The surface this binder covers is mostly helical. A proline, several histidines and an isoleucine lie along one stretch of helix, and an aspartate and a valine sit on a neighboring one. The patch belongs to a fungal BAH domain-containing protein, and the sequence here may be just one domain of it.

Target sequence: MADAETCELSASHPPKPAATKSFTALLPEIKHQLIHLRHDHDKHEPEYFQDVAALSDVDLTAFDSDDIVAVRAGKVAYGVLIFGKVRLGKSNGGYIFVRWFVGGDDLDGDGVVEASEGEVEYKFHSFYTEDRHDAKPGERKYRAIMGEADELFFFSE

The binder is a 65-residue minibinder with three helices, and it starts as: RLLTEEDIREDLPALERAILKWMLYIYKSNPGMSPEELREYFLGQFTSPEQREAFLRAWRRYFEQ

Computed backbone of the complex, before any changes:
């Protein structure tokens, strides 16, 4: 468990095997957490997920590691933070930003070197959600679904 | 009756718990899906033997007991 420290992120790049392996290992948790996040937000602010409101939970989560279009990684104590831009293939051009952690002693800044299974820890962290305090009437204030032009950045858990 | 989120034991392995939670959301969202259809859907989701075995343990716990 790391404190909320900032780290420098790599430039955006396609996923490498360590990112796809860790994402795949976490995929059941990621899918569960995405469905939970939508259900929770829909109770009080359905605008967060309005871009995918027509998708069933099955279609919302119809992705895997082949849908990661970009990653950025940052070294932290005892591991690497990975930020991923993931295409929602059933959406009309929608993406999610996902943050997760790969723990281990032999990692480099891209999440990187295959360690033995006994030495590697994977943890899901969060999705990016947006609440724009400066939104004007008619402008979008809440979103959890990113667009193709949106670039990855650091966000907190 | 069907297992609810409240019935998922905290002492289960993390992967099995995640799969159970995911499965319950899918089943709740798709009330016309039979248990057999749900099982086939989830068997198609896993490429890892570890994930498939975790799913099968979760399935036995939920649908066969």
């Amino acid at each position: 468990m790391a404190d909320a420290e900032t780290c420098e992120l790599s430039a955006s790049h396609p996923p490498k095997p360590a990112a796809t392996k860790s994402f795949t290992a976490l995929l059941p948790e990621i899918k569960h957490q995405l469905i939970h996040l939508r259900h929770d937000h829909d109770k009080h602010e359905p605008e967060y997920f309005q871009d995918v409101a027509a998708l069933s939970d099955v279609d919302l989560t119809a992705f895997d590691s082949d849908d990661i279009v970009a990653v950025r990684a940052g070294k932290v104590a005892y591991g690497v933070l990975i930020f991923g831009k993931v295409r929602l293939g059933k959406s009309n051009g929608g993406y999610i930003f996902v943050r997760w952690f790969v723990g281990g002693d032999d990692l480099d800044g891209d999440g990187v070197v295959e360690a033995s299974e006994g030495e590697v820890e994977y943890k899901f962290h969060s999705f990016y959600t947006e609440d724009r305090h400066d939104a004007k009437p008619g402008e979008r204030k809440y979103r959890a679904i990113m667009g193709e032009a949106d670039e990855l950045f650091f966000f907190s858990e | 009756r069907l297992l609810t989120e409240e019935d998922i034991r905290e002492d289960l392995p993390a992967l099995e718990r995640a799969i159970l939670k995911w499965m319950l959301y899918i089943y709740k969202s798709n009330p016309g899906m039979s248990p057999e259809e749900l099982r086939e859907y989830f068997l198609g989701q896993f490429t890892s033997p570890e994930q498939r075995e975790a799913f099968l343990r979760a399935w036995r716990r939920y649908f066969e007991q």

Nothing here is measured: the complexes are computer models, and every outcome is a prediction drawn from them. Each mutant is made from the best design so far, called the parent, and compared with it.

At the start, the binder's first helix supplies most of the interface. Its L15, A18, I19 and W22 gather around target P28, while K21, W22 and Y25 meet target H32. Farther along, binder I26 and S29 reach target D57. The second helix rests Y41 against target V58, and the third offers Q51 to the backbone of target T24.

The first mutant is I19->F. In the parent, this isoleucine on the first helix rests against the ring of target P28. Predicted affinity decreases sharply, and the model cannot place the mutant on the target with any certainty. Phenylalanine is just as nonpolar but larger and flatter, so it may not fit the space beside the proline.

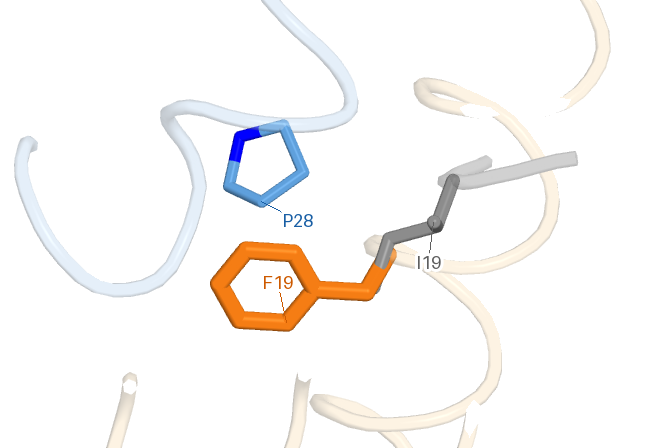
Binder I19->F beside target P28, with the old side chain in gray, the new one in orange and the target residue in blue. Each close-up shows one of several predicted models, with close polar atoms joined by dashes; a bond that most other predictions lack is treated as absent in the text.

I19->L replaces the same P28 contact with a side chain of equal size that branches one carbon farther out. This mutant comes out far behind in the prediction, again without a reliable docked position. Extra bulk cannot explain both results, which suggests that the particular shape of isoleucine matters here.

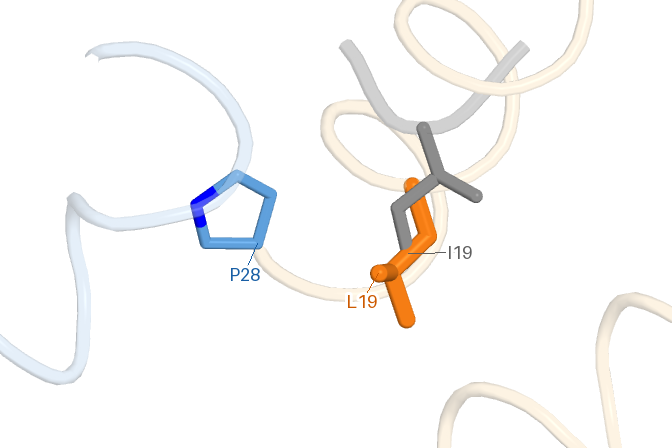
Binder I19->L, shown with target P28.

Next come K21->Y and S29->Q together, both on the first helix. The parent's lysine lies against target H32, and its serine touches and hydrogen-bonds to target D57. The predicted effect is strongly negative. No trustworthy complex emerges, so there are no new contacts to read. A rigid ring might crowd H32, or the longer glutamine might overshoot D57, but the pair does not separate these possibilities.

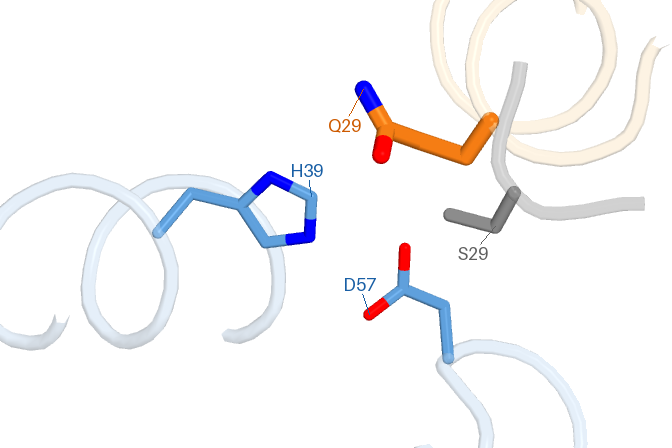
The S29->Q half of the pair, with target H39 and D57.

K21->S, on its own, shortens the side chain that runs alongside target H32. In the prediction it falls well behind the parent, and its placement becomes uncertain. Lysine has a long hydrocarbon stem beneath its charge, and that stem can lie against a histidine ring. Serine is probably too short to do the same job.

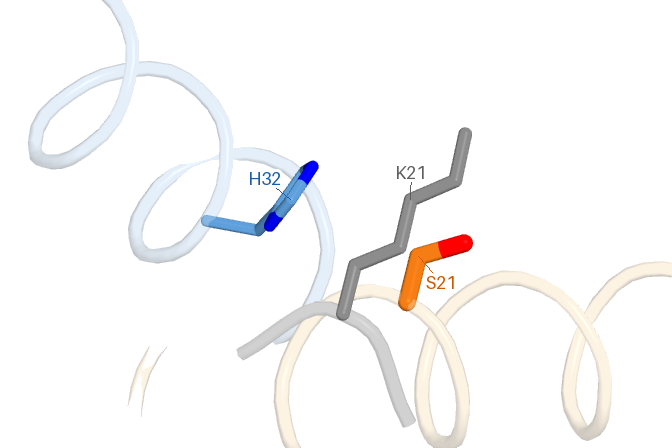
Binder K21->S next to target H32.

L15->F puts an aromatic ring earlier in the first helix, where leucine touches target P28. The result is a large decrease in predicted affinity, with no dependable model of the bound state. As at position 19, a stiff ring may be hard to accommodate where several binder side chains converge on one small proline.

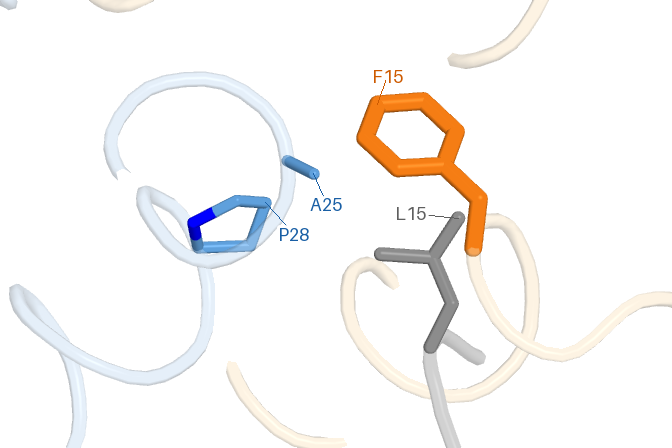
Binder L15->F with target A25 and P28.

On the third helix, Q51->M replaces a glutamine that hydrogen-bonds to the backbone of target T24 and leans on P28. Its predicted effect is heavily negative, and the binder no longer settles convincingly on the target. Methionine has a similar reach but lacks the amide, so losing the backbone hydrogen bond is a plausible cause.

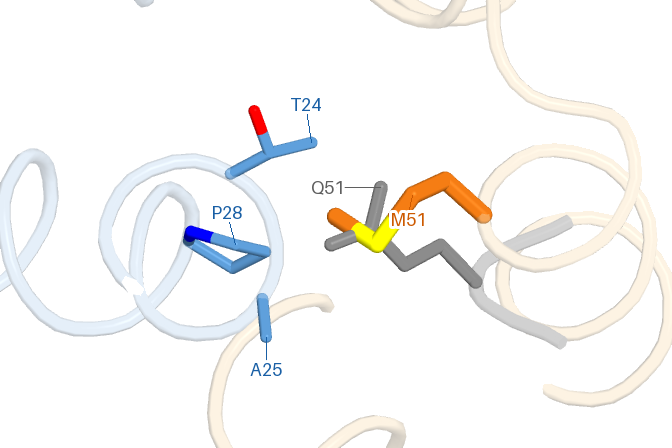
Binder Q51->M near target T24, A25 and P28.

F46->Y adds a hydroxyl to a binder loop residue that only grazes target P28. The mutant finishes far behind in the prediction, with its docking unresolved. So faint a target contact does not explain so large a change. The ring may help pack the binder itself, in a place where a hydroxyl is unwelcome.

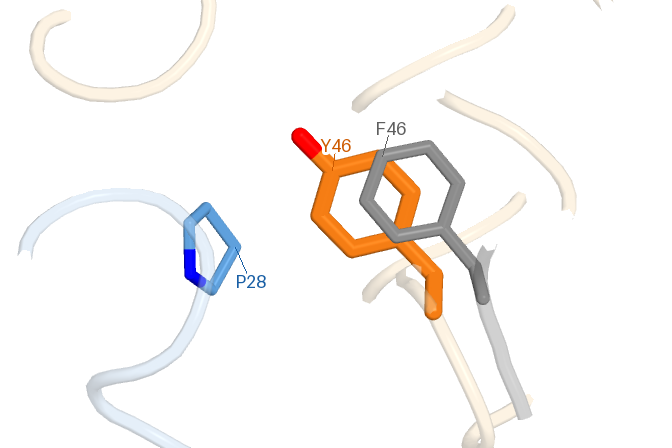
Binder F46->Y, drawn with target P28.

Back on the first helix, A18->P changes a small residue that sits against target P28 and E29. Predicted affinity decreases steeply, and the model finds no convincing arrangement for the two proteins. Proline cannot donate the backbone hydrogen bond a helix relies on, so it likely distorts the very segment that faces the target.

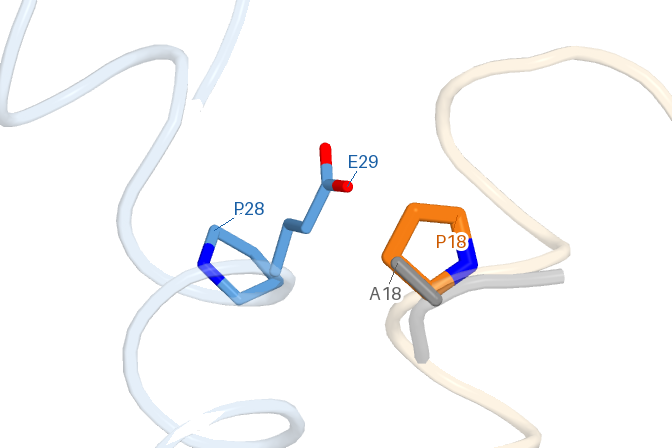
Binder A18->P opposite target P28 and E29.

F46->N trades the loop phenylalanine, with its glancing touch on target P28, for a small polar amide. The predicted effect is negative by a wide margin, and the bound position is again in doubt. Read alongside the tyrosine result, this hints that the loop needs a fully nonpolar ring, perhaps for the binder's own structure.

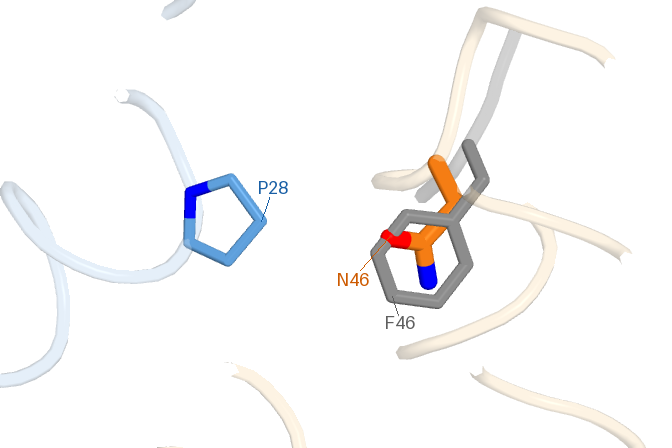
Binder F46->N, drawn with target P28.

N30->E sits in the loop just past the first helix, where asparagine makes only slight contact with target V58. This mutant comes out ahead in the prediction. The glutamate now rests properly against V58, probably because its extra methylene gives it more reach and more hydrocarbon to lay on the valine. The added charge could also play a part. The design carrying E30 becomes the parent.

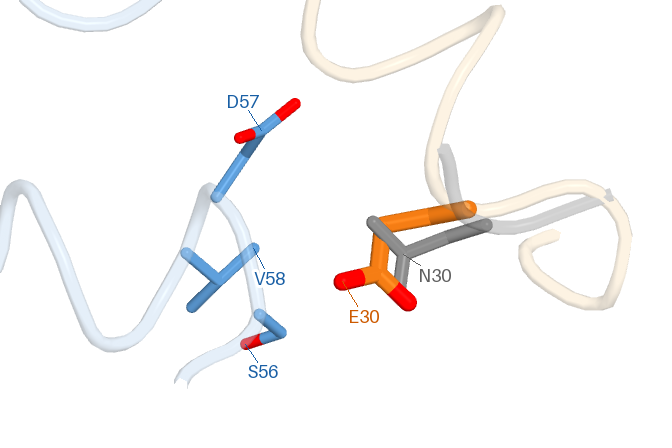
Binder N30->E with target S56, D57 and V58.

The next mutant combines I26->F with E30->D. Binder I26 nestles among target I35, D57 and V58, and E30 touches V58. Against the new parent, predicted affinity decreases greatly, and no well-defined complex forms in the model. Phenylalanine may be too bulky where the two target segments meet, and aspartate may give up the reach of glutamate. Either or both could be responsible, and I26 and E30 stay.

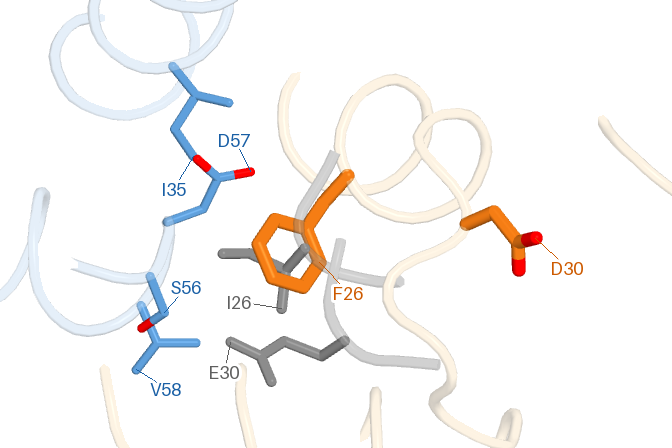
Binder I26->F and E30->D among target I35, S56, D57 and V58.

K21->L and Y25->K change neighboring turns of the first helix. In the parent, K21 lies on target H32, while Y25 covers target H32, I35 and H36 and hydrogen-bonds to H36. The predicted effect is positive, and both substitutions carry forward.

L21 keeps the contact with H32, and K25 touches the same residues as the tyrosine did, though without the hydrogen bond. Elsewhere, binder Q51 stops leaning on target P28. Leucine may give the histidine a better nonpolar surface, which would fit the poor showing of serine, while the flexible stem of K25 may stand in for the ring. Neither substitution is tested alone, so the gain belongs to the pair.

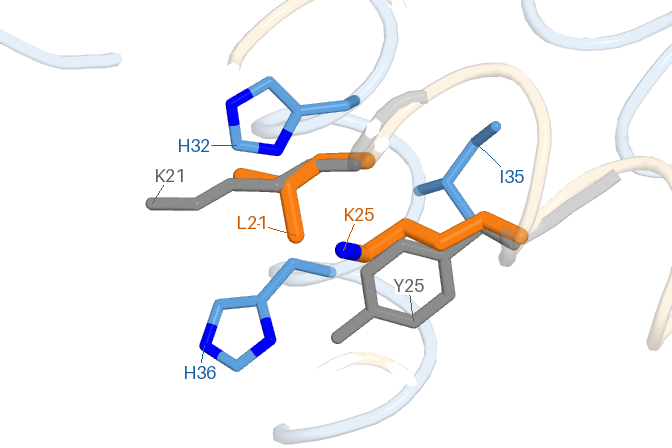
Binder K21->L and Y25->K facing target H32, I35 and H36.

F46->G removes the loop side chain that skims target P28 altogether. The prediction puts this mutant far behind its parent. Glycine makes no lasting contact with the target, and although nearby binder Q45 gains a hydrogen bond to target K31, that evidently does not compensate. Taking out the ring may leave a cavity in the binder and loosen the loop.

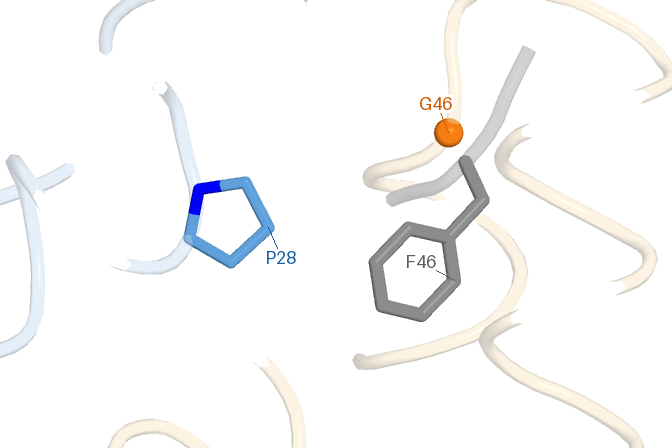
Binder F46->G, drawn with target P28.

W22->S and F46->H arrive together. The tryptophan on the first helix spreads across the target around P28 and K31, while the phenylalanine just brushes P28. There is a large drop in predicted affinity, and the mutant cannot be docked reliably. Serine would leave much of the tryptophan's footprint bare, but every other replacement of F46 does badly on its own, so the loss cannot be pinned on position 22.

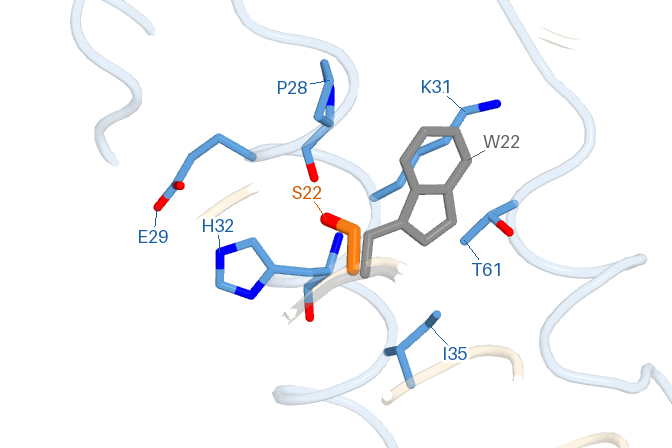
Binder W22->S, laid onto the earlier design's pose, with target P28, E29, K31, H32, I35 and T61.

S29->N alters the end of the first helix, where serine both sits against target D57 and hydrogen-bonds to it. The predicted effect is strongly negative. Asparagine still forms a hydrogen bond to D57, but the close packing is gone. A small side chain seems to let this end of the helix sit snugly, an idea consistent with the earlier mutant that carries glutamine here.

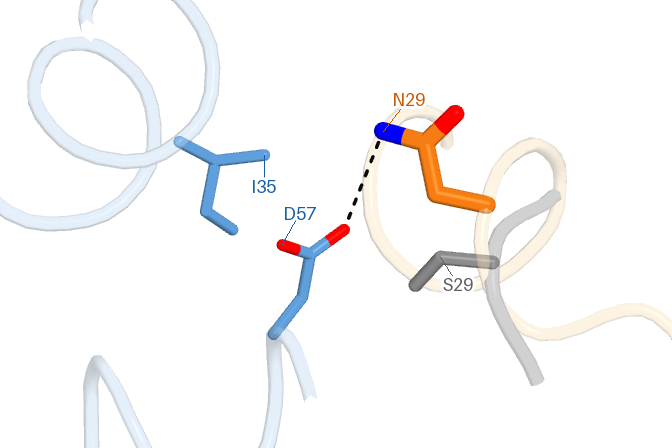
Binder S29->N with target I35 and D57.

Y27->R changes a first-helix residue that has no consistent contact with the target. Predicted affinity increases, and the substitution is kept. Arginine does not engage the target steadily either, so the contacts offer no explanation. It may help indirectly, since arginine favors helices and is comfortable in water.

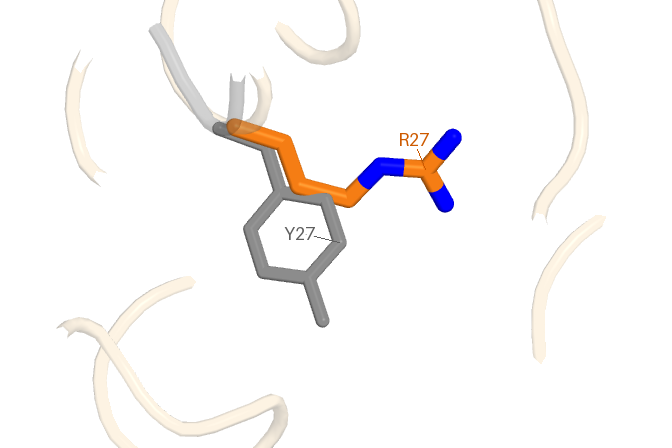
Binder Y27->R, with no target residue near enough to be drawn.

That mutant is the best design overall. It carries K21->L, Y25->K, Y27->R and N30->E, comes out far ahead of the starting design in the prediction, and has a confidently modeled interface.

Final sequence: RLLTEEDIREDLPALERAILLWMLKIRKSEPGMSPEELREYFLGQFTSPEQREAFLRAWRRYFEQ

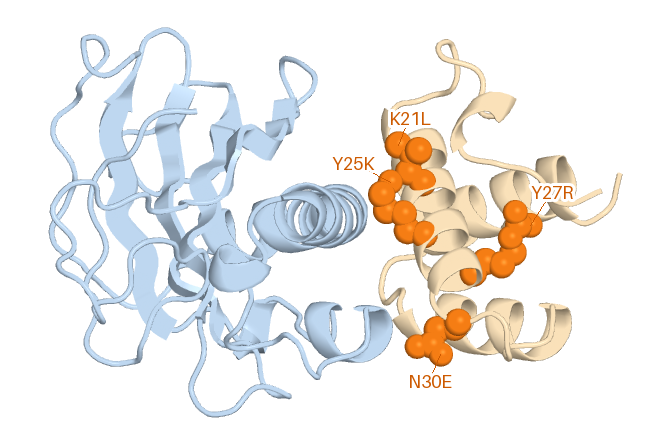
The whole final complex, with the target in pale blue, the binder in pale orange and the side chains that differ from the start as orange spheres.

For this target, the predictions favor a helix that fits closely from P28 across to D57 and V58. Around target P28, they prefer binder L15, a small A18 and specifically isoleucine at 19, with the broad ring of W22 extending to target K31. Over target H32, I35 and H36, they favor side chains with a good length of hydrocarbon, as in the L21 and K25 pair, and a hydrogen bond to H36 appears dispensable. At the far end, binder I26 bridges target I35, D57 and V58, a compact S29 hydrogen-bonds to D57, and E30 and Y41 rest on V58. Binder Q51 supplies an amide for the backbone of target T24.

The changes to avoid, on these predictions, are phenylalanine at binder position 15 or 19, leucine at 19, proline at 18, serine at 21, a larger amide at 29 and methionine at 51. Residues with little or no target contact deserve care too: arginine is preferred to tyrosine at 27, and the loop position 46 does best left as phenylalanine.